User: What surface does the binder cover on this SRPBCC domain-containing protein from a Flavobacteriales bacterium? The target sequence may be just one domain of it.

Target: MKGPETTVRRMVVIKAPQEAVWKTLIEHGLASLHLLNEEGYKPLKEGSTHVWHGPEDPNKAPLVKAHVTVVAAPRRIALMAYDHSTGLPDQPENYTSVDLQLAAEEDGRTLVTVEQGDFAAFQQGTKLAREAGNDWVEALIRLREQVEHEAAA

Starting binder, a 66-residue minibinder: DEWLKKRGVNIIKLLLEKGLEGLADFAAQIVARFEESGKLDYLKEKLTEEQWKKLMEMVEKYKASR

Predicted structure:
Amino acid sequence: MKGPETTVRRMVVIKAPQEAVWKTLIEHGLASLHLLNEEGYKPLKEGSTHVWHGPEDPNKAPLVKAHVTVVAAPRRIALMAYDHSTGLPDQPENYTSVDLQLAAEEDGRTLVTVEQGDFAAFQQGTKLAREAGNDWVEALIRLREQVEHEAAA
Amino acid sequence: DEWLKKRGVNIIKLLLEKGLEGLADFAAQIVARFEESGKLDYLKEKLTEEQWKKLMEMVEKYKASR
């Protein structure tokens, strides 16, 4: 069951320096890239826990819980994420690793790579990985648009 | 239980290596899963005595702060 079908790897190239991409990530947070909200201001730092909810939910019911394990400015964010929408209980085995990395390109662009997994242990892990991959494609495109819009302004 | 052997130990080691006391609740949750599975001695064997003491301090501090 373990393989590329149960792990996510997606990339985008952004026409901006690594530091600008990093600034946007830190200032806007990861929740907004997934069209989710985070209650209150909480810096993205090692050892922090973040809870995201639907933007229109008046009860602000938790949807994603993330434990931040690495913040290595300006190149890497890693976390353990739990998605309440899976219907699985909030137990450690139901978390996945998310690793987001920035690498400077020769021409002043930035490569952003995200990896998430392993979904192999989950029932329907291939489906969950596919859905997560589609969501990351959309999130990475939003990041690119935000960064490049800010660079043009 | 395959998760515990493959991922659980490594996550605990990461939390200890980086001294992530802000994630003591997650560490405590993982330790509880080892205990419920009857594998707490297995976890202890995978850690040094220093790591084990740091883990127990982290978990105990979290429980005291609740």
């Amino acid at each position: 069951m373990k393989g590329p079908e149960t792990t996510v790897r997606r990339m985008v190239v952004i026409k901006a320096p690594q530091e600008a991409v990093w600034k946007t990530l830190i200032e806007h947070g990861l929740a907004s890239l997934h069209l989710l909200n985070e209650e209150g201001y909480k810096p993205l730092k090692e050892g922090s826990t973040h809870v995201w909810h639907g933007p229109e939910d008046p009860n602000k019911a938790p949807l994603v819980k993330a434990h931040v394990t690495v913040v290595a400015a300006p190149r890497r964010i890693a976390l353990m994420a739990y998605d309440h929408s899976t219907g699985l209980p909030d137990q450690p085995e139901n978390y996945t690793s998310v690793d987001l990395q920035l690498a400077a390109e020769e021409d002043g662009r930035t490569l952003v790579t995200v990896e998430q997994g392993d979904f192999a242990a989950f029932q329907q892990g291939t489906k969950l990985a596919r859905e997560a991959g589609n969501d990351w494609v959309e999130a990475l495109i939003r990041l690119r648009e935000q960064v490049e819009h800010e660079a043009a302004a | 239980d395959e998760w515990l052997k493959k991922r659980g130990v490594n996550i605990i080691k990461l939390l200890l290596e980086k001294g992530l006391e802000g994630l003591a609740d997650f560490a405590a949750q993982i330790v509880a899963r080892f205990e419920e599975s009857g594998k707490l001695d297995y976890l202890k064997e995978k850690l040094t005595e220093e790591q084990w003491k740091k883990l127990m301090e982290m978990v105990e501090k979290y429980k005291a702060s609740r």

Expert: It covers strands carrying target G47, H67, T69, V70, M80 and S97, along with loop residues E46, D90, P92, E93 and Y95. The binder meets them with two helices and the loop between. All structures and effects here are computed, by predicting complexes and comparing their interfaces, and none is measured.

User: The first step changes the binder from R to N at position 7 and I to V at position 11. In its first helix, R7 hydrogen-bonds to target S97 and I11 rests on target M80. Which bin does the prediction fall in: stronger binder, weaker binder or no change?

Expert: Stronger binder, as predicted, so this becomes the running best. N7 and V11 both touch M80. Binder W3 now reaches M80 too and hydrogen-bonds to the backbone of target P92 and Y95, though some contacts with target T69 and V70 are lost. Smaller side chains may let the helix settle differently, but neither substitution can be credited alone.

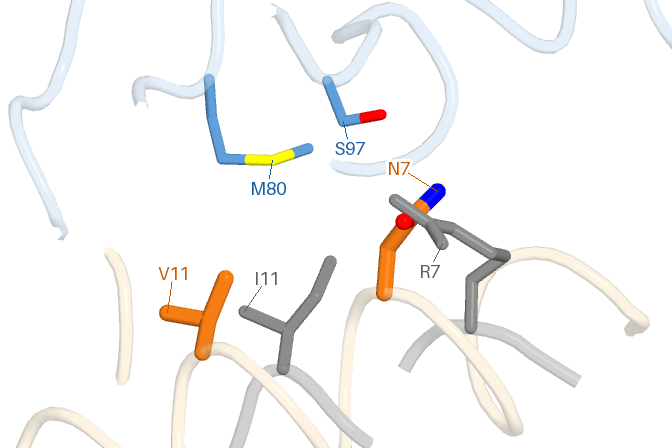
R to N at position 7 and I to V at position 11 near target M80 and S97, with old side chains gray, new ones orange and target residues blue. The close-ups each come from a single predicted structure, whose polar contacts are dashed; a bond that most other predictions lack is treated as absent in the text.

User: Next come L to I at position 14 and L to M at position 20. L14 lies against target V70, and L20, in the binder's loop, against target E46 and G47. Is this variant predicted to strengthen or weaken binding?

Expert: Predicted to weaken it, so the pair is dropped. I14 shifts to target T69, while M20 keeps leucine's partners. Flexible methionine may fit less snugly, but this step cannot separate the two substitutions.

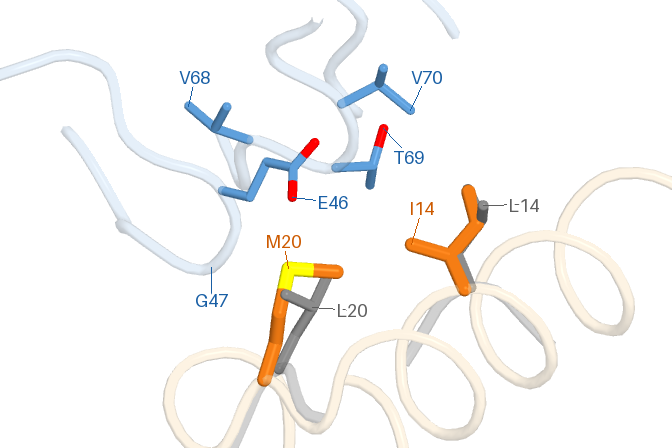
L to I at position 14 and L to M at position 20, with target E46, G47, T69 and V70.

User: K6, in the first helix, has no steady contact with the target. Would K to R at position 6 strengthen the modelled grip?

Expert: No, it weakens the predicted grip, and K6 stays. Arginine only grazes target M1. Binder L14 and L20 gain contact with target T69, but W3 loses M80 and its backbone hydrogen bonds. The bulkier group may nudge W3 out of its seat.

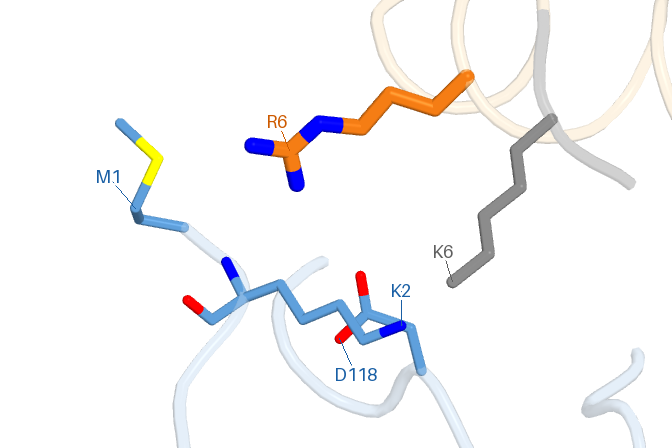
K to R at position 6, with target M1, K2 and D118.

User: How would you describe the impact of L to V at position 14 with L to F at position 20? The leucines still touch target V70 and target E46 and G47, respectively.

Expert: Strongly negative for predicted binding, so both are discarded. V14 touches target T69, and F20 stays on E46 and G47. The contacts alone don't explain so large a drop, though a rigid ring may be too bulky there, or valine too short.

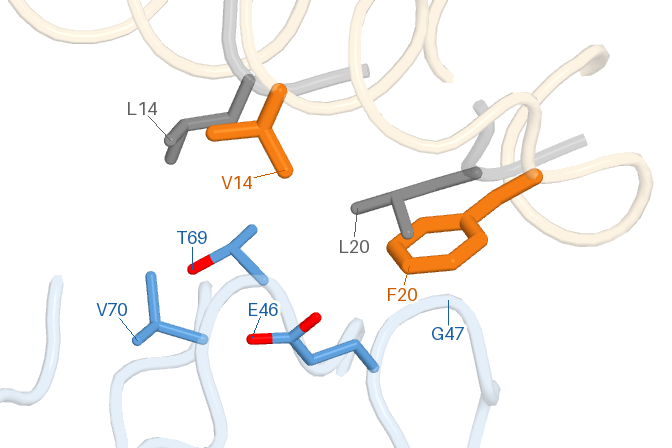
L to V at position 14 and L to F at position 20, with target E46, G47, T69 and V70.

User: Take L to R at position 20 alone, replacing the leucine on target E46 and G47. Does that outperform the running best?

Expert: No, it is predicted to underperform by a wide margin, and leucine stays. Arginine forms a salt bridge with E46 and a hydrogen bond to the target T69 backbone, but leaves G47. Binder W3 also loses target M80 and its backbone hydrogen bonds. Glycine has no side chain and exposes a flat patch, which probably suits a nonpolar cover better than a long, charged arm.

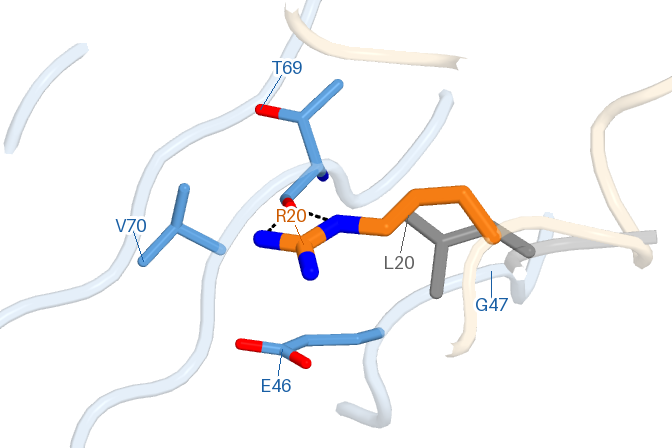
L to R at position 20, with target E46, G47, T69 and V70.

User: Now W to F at position 3 and K to N at position 18. W3 touches target M80, P92 and E93 and bonds to the P92 and Y95 backbone, while K18 forms a salt bridge with target E46. Stronger, weaker or no change?

Expert: A weaker binder in the prediction, so neither is kept. F3 retains P92 and E93 but misses M80, and it lacks tryptophan's ring NH for hydrogen bonding. Short, neutral N18 only brushes E46. Either loss could account for the result.

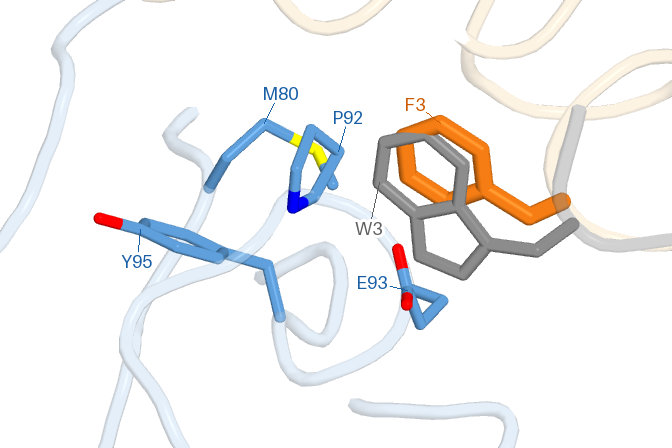
W to F at position 3, with target M80, P92, E93 and Y95.

User: In the second helix, R33 leans on target P92 and E93 and forms a salt bridge with E93. Should R to Y at position 33 strengthen or weaken binding?

Expert: It is predicted to strengthen it, giving a new running best. Tyrosine touches the same residues without the salt bridge. Binder L20 also gains target T69, and binder Q29 bonds to the target D90 backbone. A flat ring against this loop may be worth more than an exposed charge pair that competes with water.

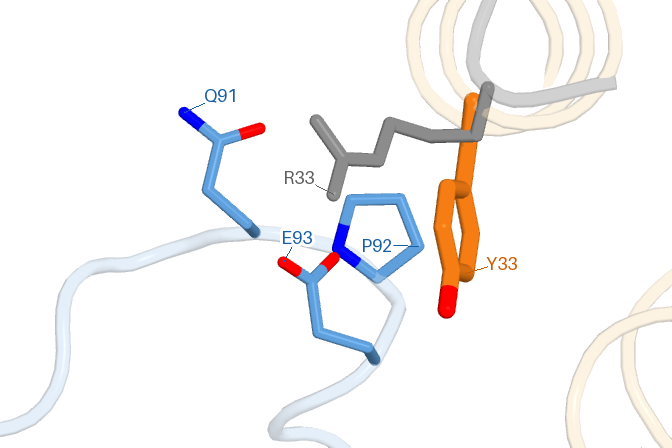
R to Y at position 33, with target Q91, P92 and E93.

User: D25, also in the second helix, only skims target H67. Would D to G at position 25 tighten the grip?

Expert: No, the predicted grip weakens greatly, and D25 stays. Glycine makes no steady contact. Despite small gains elsewhere, binder W3 loses its bond to target Y95, N7 leaves target M80, and F26 leaves target P92. Glycine tends to destabilize helices, so it may loosen the one that presents F26.

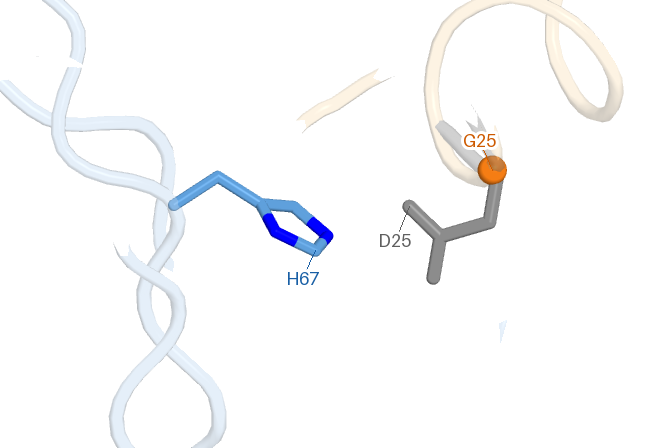
D to G at position 25, with target H67.

User: In the running best, L14 makes only glancing contact with target T69 and V70. What is the impact of L to I at position 14 by itself?

Expert: Positive for predicted binding, most likely, and it is carried forward. I14 sits against T69, although binder Q29 loses its bond to target D90. Isoleucine branches near the backbone, which may put its bulk where T69 can meet it. This hints that methionine at position 20 spoiled the earlier pair, though the background now also includes Y33.

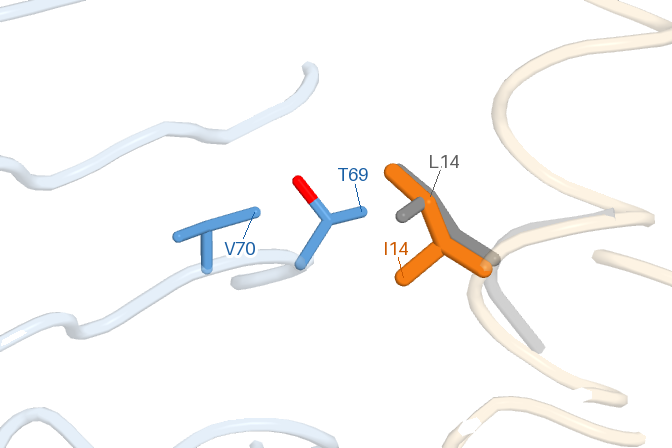
L to I at position 14, with target T69 and V70.

User: L20 now covers target E46, G47 and T69. Does L to I at position 20 outperform the running best?

Expert: No, its predicted binding falls far short, so leucine remains. Isoleucine keeps only E46. The two side chains are the same size, so shape is the likely cause: leucine branches farther out and can spread over G47 and T69.

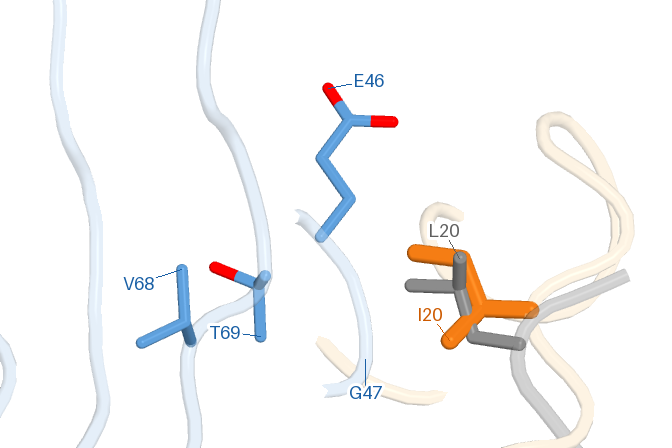
L to I at position 20, with target E46, G47, V68 and T69.

User: D25 has no lasting target contact at this point. Which bin takes D to E at position 25: stronger, weaker or no change?

Expert: No change in predicted binding, and the running best keeps D25. Glutamate doesn't engage the target either. It preserves the charge and suits a helix, consistent with glycine's trouble lying in the backbone.

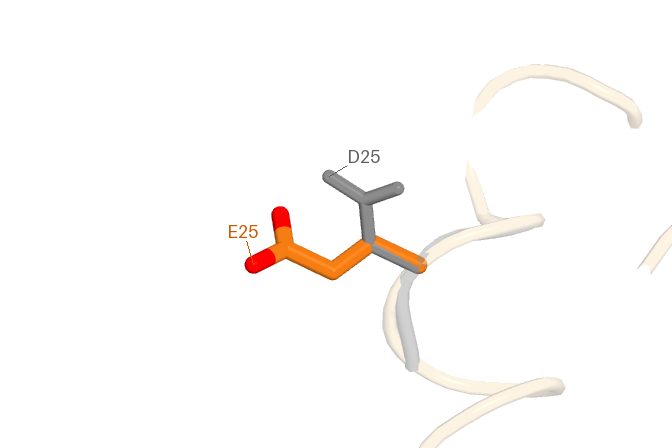
D to E at position 25, with no target residue close enough to draw.

User: What about K to T at position 18 with Y to L at position 33? K18 has its salt bridge to target E46, and Y33 rests on target E93. Strengthened or weakened?

Expert: Predicted to be much weakened, so both are dropped. T18 hardly reaches E46, L33 still touches E93, and binder L20 loses target T69. Both variants that remove K18 fare worse, suggesting its salt bridge matters, but each carries a second substitution.

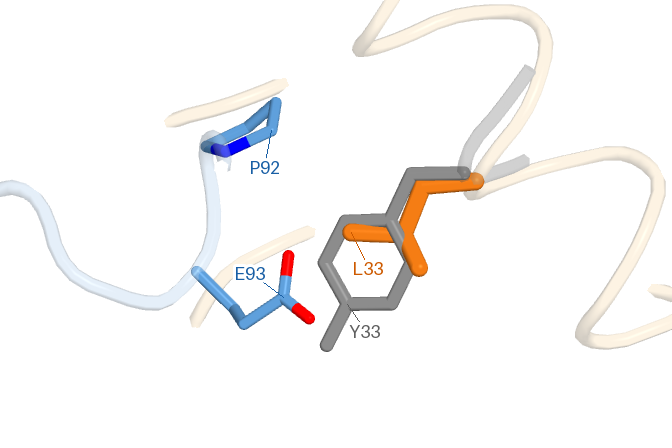
Y to L at position 33, with target P92 and E93.

User: L23, in the binder's loop, nestles against target G47 and H67. Would L to E at position 23 improve the grip?

Expert: No, the modelled grip is far weaker, and L23 stays. The prediction cannot place this binder reliably, so there are no new contacts to trust. Burying a carboxylate where leucine fits would plausibly be costly.

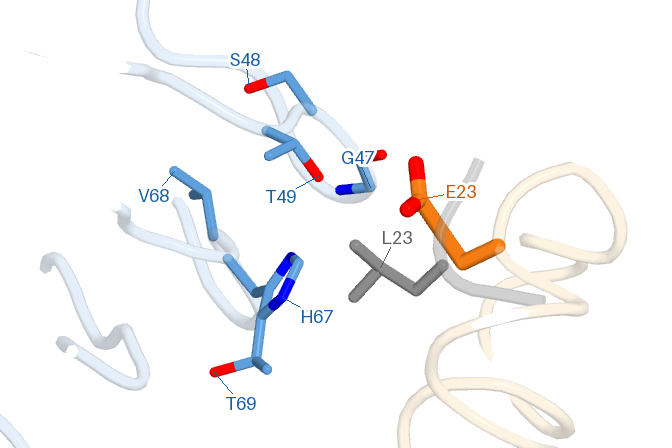
L to E at position 23, laid onto the earlier design's pose, with target G47, S48, T49, H67 and T69.

User: How would you describe N to S at position 10 plus Q to M at position 29? N10 has no steady target contact, and Q29 touches target P92.

Expert: Negative for predicted binding, most likely, and neither is kept. S10 stays off the target, while M29 touches target Q91 and P92. Binder Y33 gains P92, but F26 loses it. Methionine may displace that ring, though serine could also weaken the first helix.

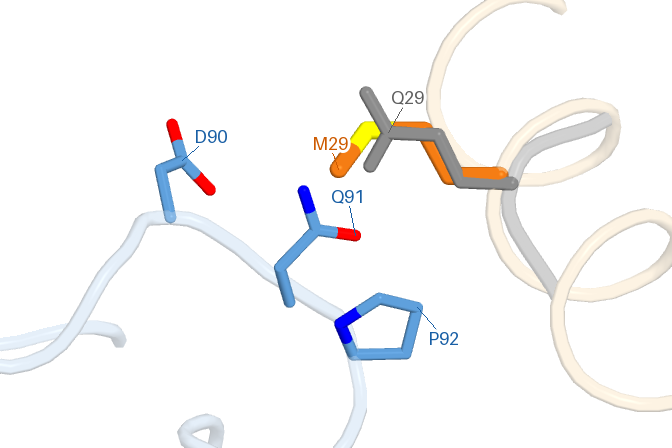
Q to M at position 29, with target D90, Q91 and P92.

User: Does L to Y at position 23, replacing the leucine on target G47 and H67, beat the running best?

Expert: No, it is predicted to do far worse, and leucine is retained. Again no dependable bound arrangement emerges. Taken with glutamate, this suggests a snug nonpolar site that accepts neither a charge nor a large, polar-tipped ring.

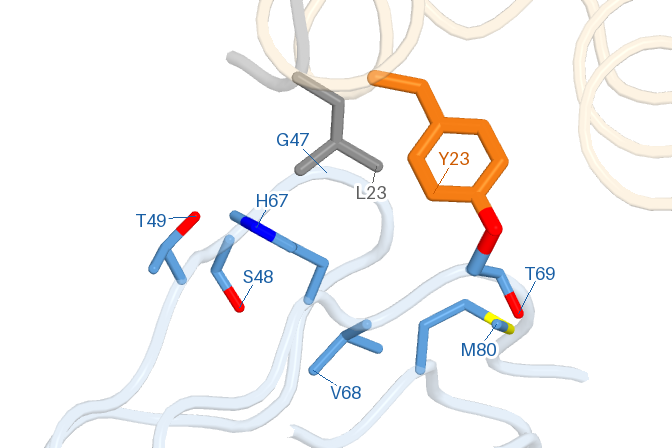
L to Y at position 23, with target G47, T49, H67, T69 and M80.

User: Consider L to V at position 20 and I to E at position 30. L20 covers target E46, G47 and T69, and I30 sits on target P92. Stronger, weaker or no change?

Expert: A much weaker binder, by prediction, so both are discarded. Its placement is too uncertain to read contacts from. Valine may share isoleucine's poor shape at position 20, and glutamate would put a charge against proline, but their effects can't be separated.

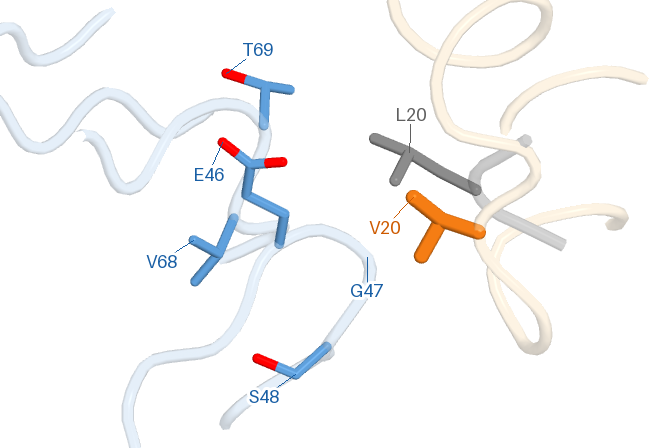
L to V at position 20, laid onto the earlier design's pose, with target E46, G47, S48, V68 and T69.

User: Which design is best overall?

Expert: The one combining R to N at position 7, I to V at position 11, L to I at position 14 and R to Y at position 33. It is predicted to bind far better than the start, with a confidently modelled interface.

Final binder: DEWLKKNGVNVIKILLEKGLEGLADFAAQIVAYFEESGKLDYLKEKLTEEQWKKLMEMVEKYKASR

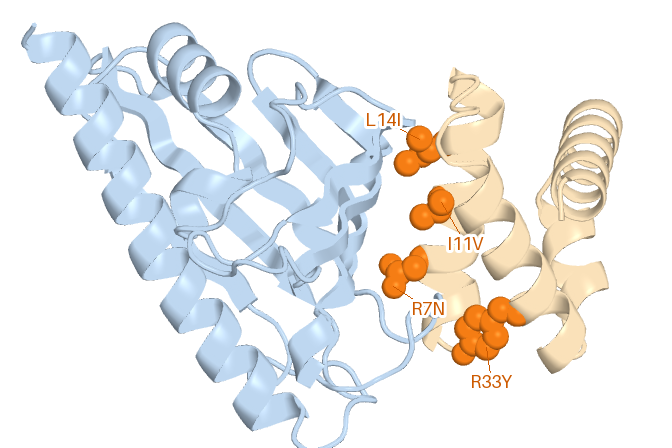
The whole final complex, with the target pale blue, the binder pale orange and side chains that differ from the start as orange spheres.

User: What does this target want from a binder?

Expert: The predictions favor closely fitted, mostly nonpolar side chains. Across target G47, H67 and T69, they favor leucines at binder positions 20 and 23 and isoleucine at 14. Around target M80 and the P92 loop, they favor W3 with its backbone hydrogen bonds, the compact N7 and V11 pair, and tyrosine at 33 against target E93. Binder F26, Q29 and I30 also cover P92, and K18 pairs with target E46, though none of these is changed alone.

The predictions argue against charge, extra bulk or altered branching at binder position 20, glutamate or tyrosine at 23, arginine at 6 and glycine at 25. They also show that a new salt bridge need not help when it costs well-fitted contacts.